The binder studied here, an antibody Fv, covers a surface built mostly of beta strands, with neighboring loops and the edge of a helix. That surface offers hydrophobic side chains, small polar ones and a cluster of acidic residues. It belongs to an inhibitor I9 domain-containing protein from Bradyrhizobium.

Target sequence: MAQRSPSDPDIVAVYIEPSPGVSEEQLQNAMKAAKVTDVSSLVPGMFSARMPASNIEALKSVADVEVMQRKLPR

Starting design: VH: QVQLQQPGSELVRPGASVKLSCKASGYSTSNFEAHWVKQRPGQGLEWIGNIIVNLDIINYNEKFKRKATLTVDTSSNTAYMELSSLTSEDSAVYFCTVGRMAYWGQGTSVTVSS VL: DVVMTQTPLSLPVSLGDQASISCRSSQSLVSSNGNNLLHWYLQKPGQSPKLLIYKASNRFSGVPDRFSGSGSGTDFTLKISRVEAEDLGVYFCSQDLQYPYTFGGGTKLEIK

This is the structural model for those sequences.
Amino acid sequence: MAQRSPSDPDIVAVYIEPSPGVSEEQLQNAMKAAKVTDVSSLVPGMFSARMPASNIEALKSVADVEVMQRKLPR
Amino acid sequence: QVQLQQPGSELVRPGASVKLSCKASGYSTSNFEAHWVKQRPGQGLEWIGNIIVNLDIINYNEKFKRKATLTVDTSSNTAYMELSSLTSEDSAVYFCTVGRMAYWGQGTSVTVSS
Amino acid sequence: DVVMTQTPLSLPVSLGDQASISCRSSQSLVSSNGNNLLHWYLQKPGQSPKLLIYKASNRFSGVPDRFSGSGSGTDFTLKISRVEAEDLGVYFCSQDLQYPYTFGGGTKLEIK
Repeated sequence: MAQRSPSDPDIVAVYIEPSPGVSEEQLQNAMKAAKVTDVSSLVPGMFSARMPASNIEALKSVADVEVMQRKLPR
Repeated sequence: QVQLQQPGSELVRPGASVKLSCKASGYSTSNFEAHWVKQRPGQGLEWIGNIIVNLDIINYNEKFKRKATLTVDTSSNTAYMELSSLTSEDSAVYFCTVGRMAYWGQGTSVTVSS
Repeated sequence: DVVMTQTPLSLPVSLGDQASISCRSSQSLVSSNGNNLLHWYLQKPGQSPKLLIYKASNRFSGVPDRFSGSGSGTDFTLKISRVEAEDLGVYFCSQDLQYPYTFGGGTKLEIK
């Protein structure tokens, strides 16, 4: 069996840029569903946060998401 | 609206340390994300590292790992970079940037006099 | 480290000319989101770099439409359709796909 639980996410730091026309409520709901944490506004139209790498696709409907760094292998 | 204020110049002696400041204004944030970039005369731009306080992230370019120390004082909305054991190789302009390097300060010219 | 190679190192022009600057990366700059994490800056003498183009082709706020970016993967181009005096300076490309972030060596746009 796998050494690591399938439910253990690789948590990555991201920049999040909301798509044009996305409401604050839509963005917050999508971020909550994608288990985004430590959300902070950096400048207008851009946030920093943490999230599971596997959940990035779920945010693409409401935001452009870019990984700041990759989690280092062990 | 985002503005970054840096001191214009610093004159320091070899072997000393200097702590450069970068004060953000014109927009409030519950976090501070800053990058630092070195530019020597006639040379390109070198990324030194970044700090993102809310995520407890500090990364250094390996080249600067033993030279630079990045900190932030969120109460004053100010990022700092301390450069240690200064030599003539450290004479340069040092920029701070925020917003995924979209907004830059005017830079601090550090001169290490022999 | 991702090596960013710019050509030419110097680009003399007359005002009103078109200008084209190339940036090539040592590895692909395409993120998992499909974006090209390649950005362009202009540094005028005595000033800080100013962001012009982000993610290869998007003009930053306030940047005139005579600036355009194109390319993907490892080969990128910045074009200026009609060079004006305010466009003179040093152009840098950069990548923020992976640490350490790196810059091209610069291209000086100058009057003939």

None of these binders has been made or assayed, so every structure and binding effect is a prediction. Numbering runs sequentially along each chain and follows no antibody scheme. Binder residues carry the label VH or VL, and unlabeled residues belong to the target.

In the starting model, VH lies over Tyr15 and the stretch from Asp38 to Arg50, while VL faces Glu17, Lys60, Asp64 and Glu66. Each candidate adds one mutation to the incumbent, the best design so far, and is compared with it.

The first candidate changes VH Glu33 to Trp, and predicted affinity decreases sharply. This CDR-H1 glutamate hydrogen-bonds to Tyr15 and rests against both that ring and Leu42. With tryptophan, the model finds no reliable placement for the binder. The indole may be too bulky, and it cannot accept a hydrogen bond as a carboxylate does. The starting design remains the incumbent.

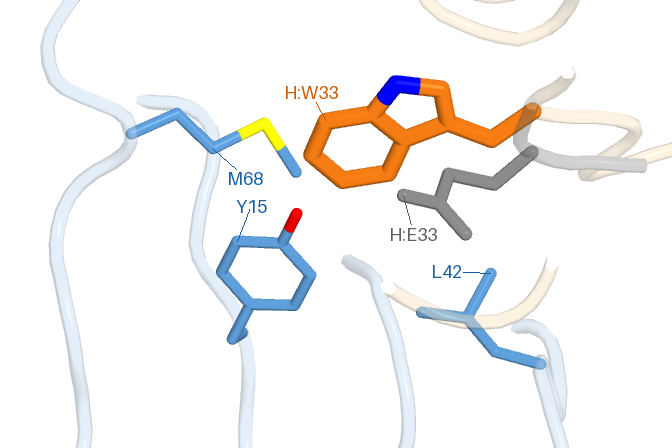
VH Glu33 to Trp near Tyr15, Leu42 and Met68, with the old side chain in gray, the new one in orange and target residues in blue. These views use one predicted model apiece and draw its polar contacts as dashes; a bond that most other predictions lack is treated as absent in the text.

Mutating VH Leu55 to Trp, in CDR-H2, leaves predicted affinity about the same. Leucine lies against Ala49 and Arg50 and makes a backbone hydrogen bond to Arg50. Tryptophan loses that bond but extends the packing to Ala13, Ser48 and Met68, and the binder shifts. VH Thr29 and VH Ser30 gain hydrogen bonds to Ser40, while contacts elsewhere with Asp38, Leu42 and Met68 disappear. Gains and losses seem to cancel, and leucine stays.

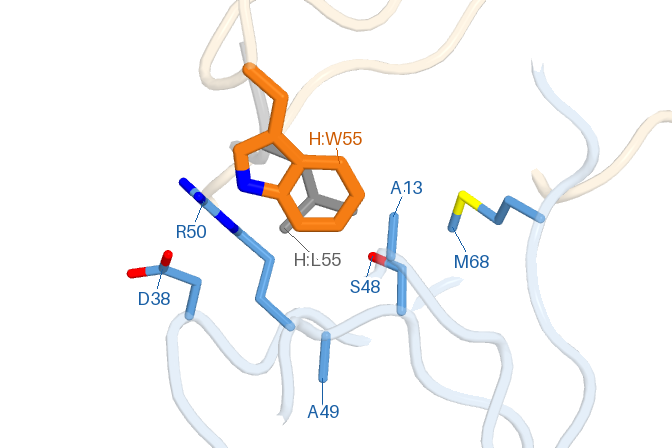
VH Leu55 to Trp, with Ala13, Ser48, Ala49, Arg50 and Met68.

With VH Ser30 to Tyr, the predicted effect is neutral. Neither residue keeps a steady contact with the target from this CDR-H1 position, so the added ring apparently finds nothing to bind. The incumbent is unchanged.

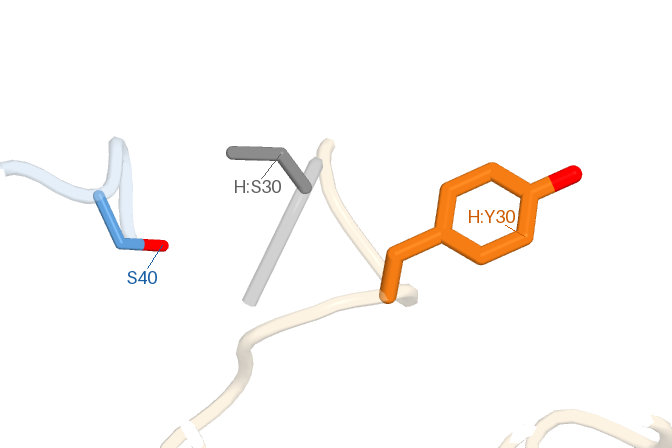
VH Ser30 to Tyr, shown with Ser40.

VL Lys55 to Met is predicted to weaken binding greatly. The CDR-L2 lysine forms salt bridges with Glu17 and Asp64, and the methionine variant cannot be positioned with confidence. Methionine has a similar length but no charge, which suggests that this acidic patch needs the positive amino group. Lysine is retained.

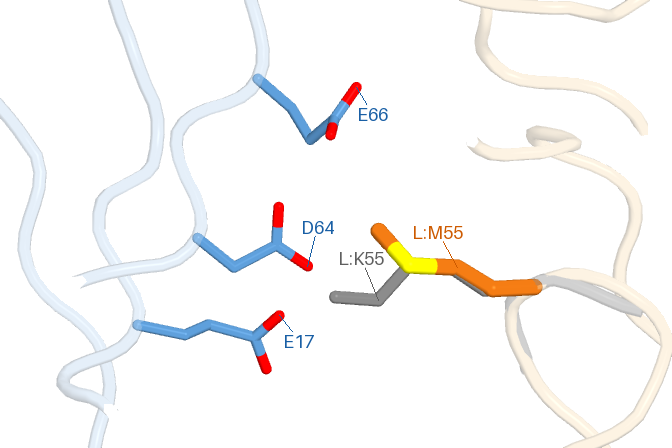
VL Lys55 to Met, laid onto the incumbent's pose beside Glu17, Asp64 and Glu66.

Next comes VH Asn59 to His, which is expected neither to help nor to hurt. The CDR-H2 asparagine hydrogen-bonds to Gln69, whereas histidine makes no lasting contact. The backbone bond from VH Asn31 to Ser40 also goes. These bonds evidently contribute little in this design, and the mutation is not kept.

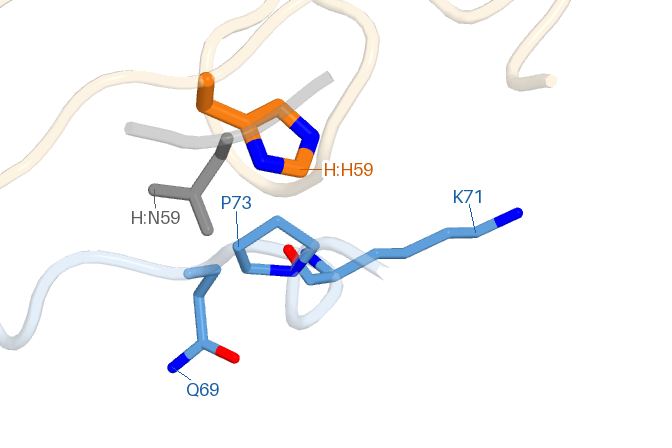
VH Asn59 to His, with Gln69, Lys71 and Pro73.

For VH Phe32 to Ser, predicted affinity increases substantially. Neither side chain at this CDR-H1 position steadily touches the target, and elsewhere VL Asn35 merely stops packing against Glu66. The contacts therefore do not explain the gain. Removing the ring might let the loop settle more favorably, but that is conjecture. This candidate becomes the incumbent.

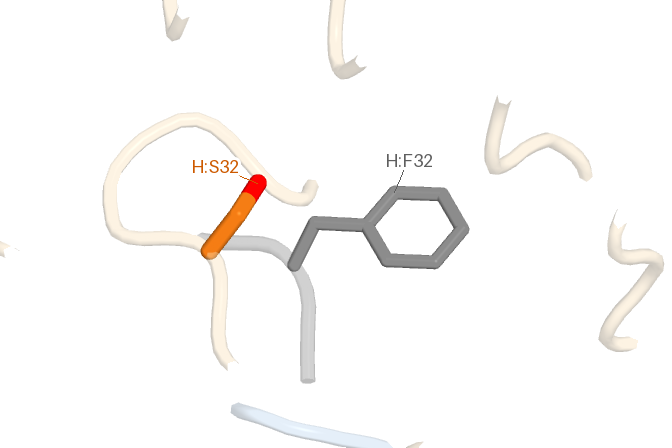
VH Phe32 to Ser, with no target residue close enough to be drawn.

On that background, VL Asn33 to Thr makes no appreciable difference to predicted binding. The CDR-L1 asparagine hydrogen-bonds to Asp64, Glu66 and the backbone of Val65. Threonine keeps the bonds to Val65 and Glu66, and trades Asp64 for packing and a backbone hydrogen bond with Lys60. Either small, neutral polar residue seems to serve, and asparagine stays.

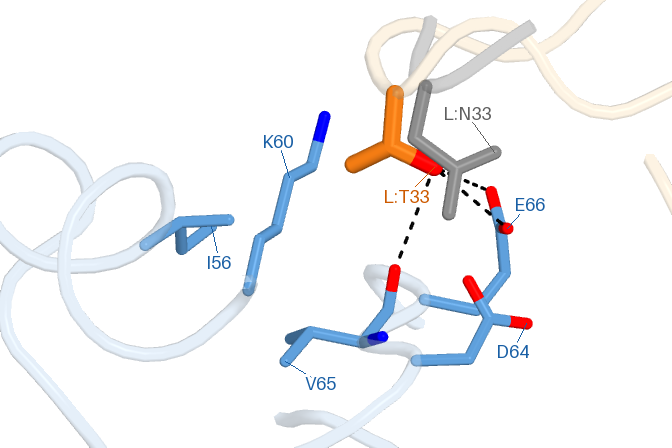
VL Asn33 to Thr, with Lys60, Asp64, Val65 and Glu66.

The mutation VH Glu33 to Arg is expected to hurt badly. Glutamate still bonds to Tyr15 and touches Leu42 in the incumbent, but arginine leaves the complex without a dependable pose. Like tryptophan, it is larger and lacks the carboxylate, so size, chemistry or both could be responsible. It is discarded.

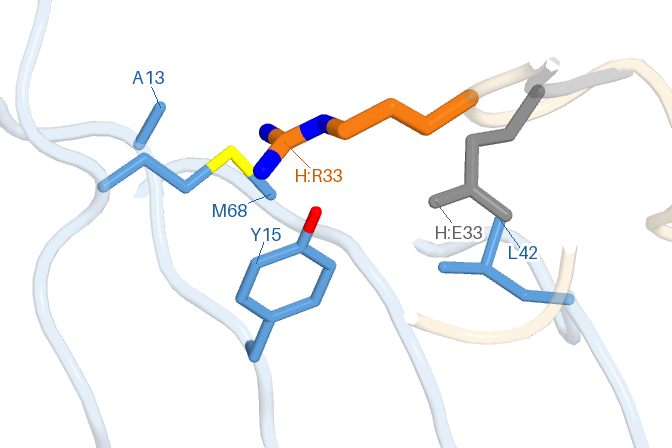
VH Glu33 to Arg, laid onto the incumbent's pose near Ala13, Tyr15, Leu42 and Met68.

Changing VL Tyr99 to Leu, in CDR-L3, has essentially no predicted effect. Tyrosine leans on Gln69, and leucine does the same while also reaching Lys71. An aromatic ring appears unnecessary for this packing, but leucine offers no advantage and is not carried forward.

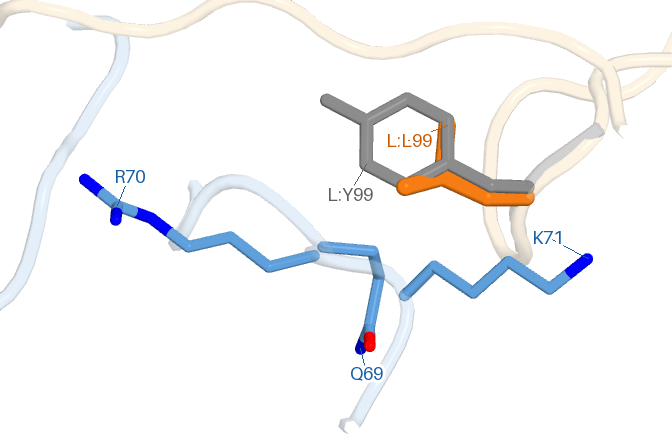
VL Tyr99 to Leu, with Gln69, Arg70 and Lys71.

The predicted effect of VH Gly99 to Asp is negative. This CDR-H3 glycine only grazes Leu42 and Val43. Aspartate presses against them and hydrogen-bonds to the Val43 backbone. However, VH Val2 and VH Tyr27 lose their packing on Val43, and VH Glu33 shifts its packing from Leu42 to Tyr15. A charge beside hydrophobic side chains, together with the displaced packing, probably costs more than the new bond returns. Glycine remains.

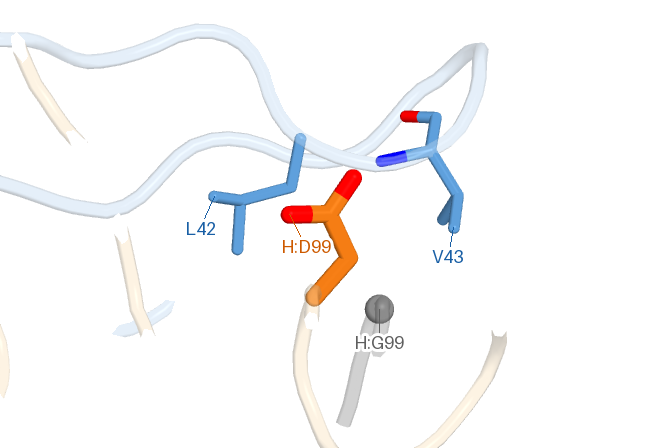
VH Gly99 to Asp, with Leu42 and Val43.

VH Ile52 to Asp is predicted to strengthen binding. In CDR-H2, isoleucine's contact with Met68 gives way to a hydrogen bond from aspartate to Ser48. Along the same loop, VH Asn54 gains a bond to Ser40, VH Ile57 settles against Leu72 and VH Asn59 bonds to Gln69, although VL Asn33 loses its bond to Asp64. The serine hydroxyl gives this carboxylate a polar partner, and the loop as a whole seems to sit better. The new incumbent carries both VH Ser32 and VH Asp52.

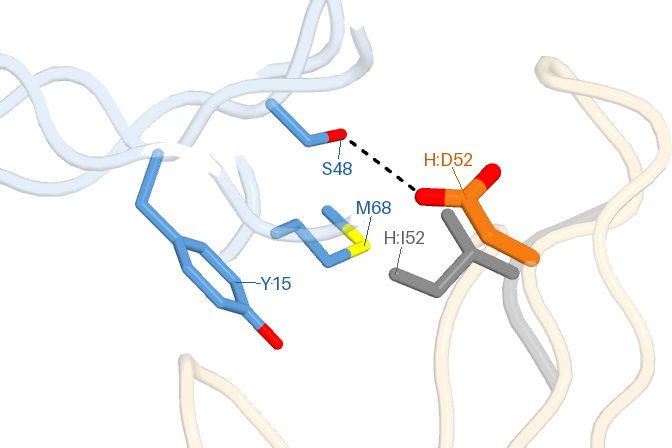
VH Ile52 to Asp, with Tyr15, Ser48 and Met68.

When the candidate is VH Glu33 to Lys, predicted affinity falls steeply. In place of glutamate's bond to Tyr15 and contact with Leu42, there is again no trustworthy pose. Charge reversal alone cannot account for every result here, since neutral tryptophan also fares poorly. The simplest inference is that the site needs glutamate's compact fit and its ability to accept a hydrogen bond. The incumbent stands.

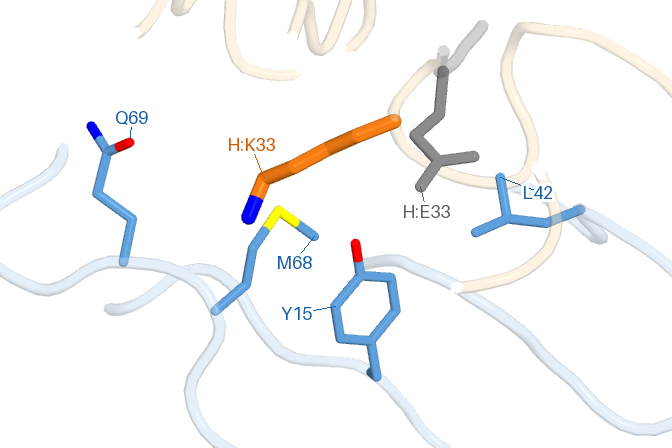
VH Glu33 to Lys, laid onto the incumbent's pose near Tyr15, Leu42, Met68 and Gln69.

Predicted binding holds roughly level with VH Asp56 to Glu. The CDR-H2 aspartate forms a salt bridge with Arg50, while the longer glutamate only brushes Pro73. VH Asn54 also loses its bond to the Asp38 backbone. Keeping a charge does not guarantee keeping its partner, though this salt bridge appears dispensable. The mutation is not adopted.

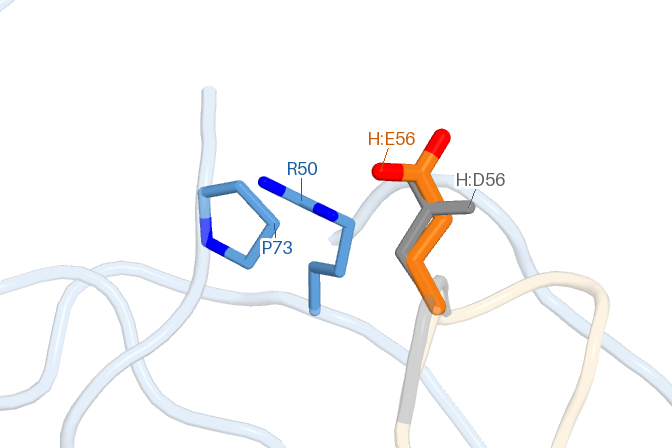
VH Asp56 to Glu, with Arg50 and Pro73.

With VL Asn33 to Asp, the predicted effect is strongly negative. In the present incumbent, asparagine touches Lys60 and hydrogen-bonds to the Val65 backbone. Aspartate gains a salt bridge with Lys60, but it loses the backbone bond and brings its charge close to Glu66. Farther away, VH Glu33 loses its bond to Tyr15 and VL Tyr54 its packing on Glu17. Because neutral threonine is tolerated, repulsion from the acidic patch is a likely cause. Asparagine is kept.

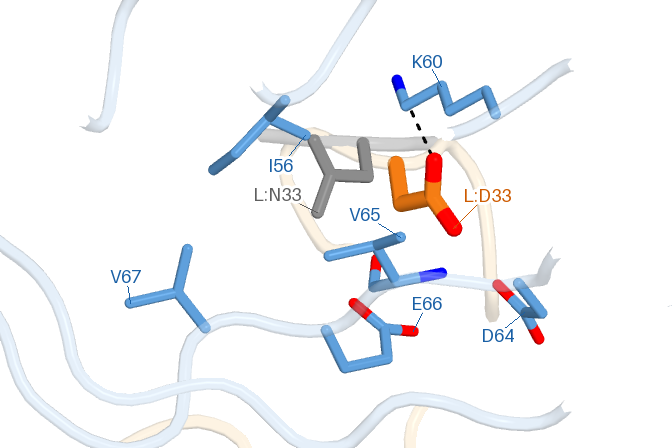
VL Asn33 to Asp, with Lys60, Asp64, Val65 and Glu66.

Mutating VH Thr29 to Ser leaves predicted affinity where it is. Both residues rest against Ser41 from CDR-H1, and serine adds a hydrogen bond to its backbone. That bond brings no evident benefit, so threonine stays.

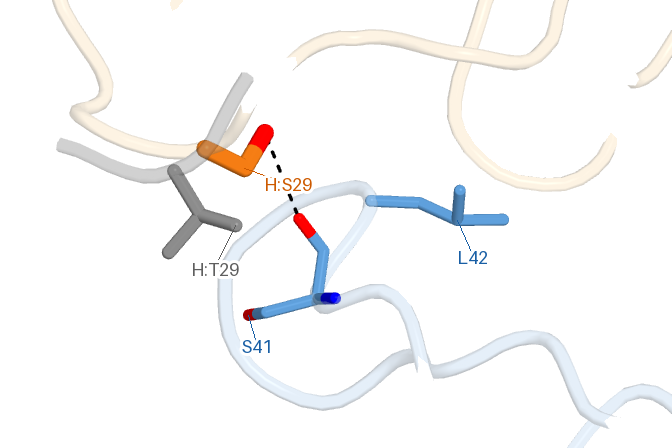
VH Thr29 to Ser, with Ser41 and Leu42.

The best design overall thus combines VH Phe32 to Ser with VH Ile52 to Asp. It is predicted to bind much more strongly than the starting design, and its interface is modelled with confidence.

Final design: VH: QVQLQQPGSELVRPGASVKLSCKASGYSTSNSEAHWVKQRPGQGLEWIGNIDVNLDIINYNEKFKRKATLTVDTSSNTAYMELSSLTSEDSAVYFCTVGRMAYWGQGTSVTVSS VL: DVVMTQTPLSLPVSLGDQASISCRSSQSLVSSNGNNLLHWYLQKPGQSPKLLIYKASNRFSGVPDRFSGSGSGTDFTLKISRVEAEDLGVYFCSQDLQYPYTFGGGTKLEIK

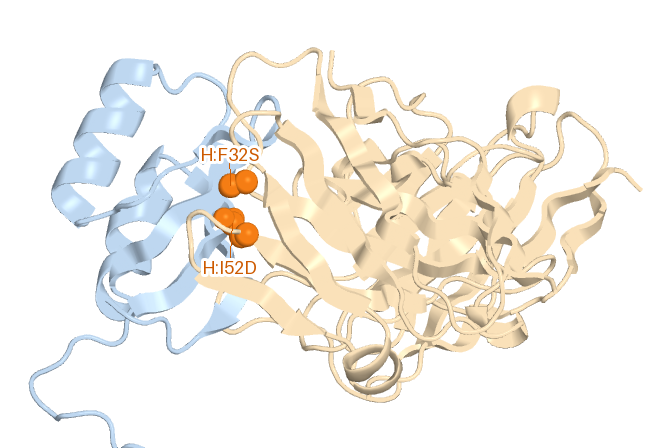
The final complex, with the target in pale blue, the binder in pale orange and the side chains that differ from the start as orange spheres.

Against this target, the predictions favor keeping glutamate at VH 33, bonded to Tyr15, and a positive charge at VL 55, between Glu17 and Asp64. They prefer a short carboxylate at VH 52, facing Ser48, and serine over phenylalanine at VH 32, although that position makes no steady contact. The acidic edge around Asp64 and Glu66 is met by neutral polar residues at VL 31, 33 and 35. The hydrophobic stretch from Leu42 to Pro44 is covered by VH Val2, VH Tyr27 and VH Tyr103, with glycine at VH 99 apparently leaving them room.

The predictions argue against bulky or positive replacements at VH 33, loss of the charge at VL 55, and aspartate at VL 33 or VH 99. The substitutions tried at VH 29, 30, 55, 56 and 59 and at VL 99 are tolerated without predicted gain. On this surface, a new hydrogen bond or salt bridge is expected to help only if the side chain also suits its other neighbors.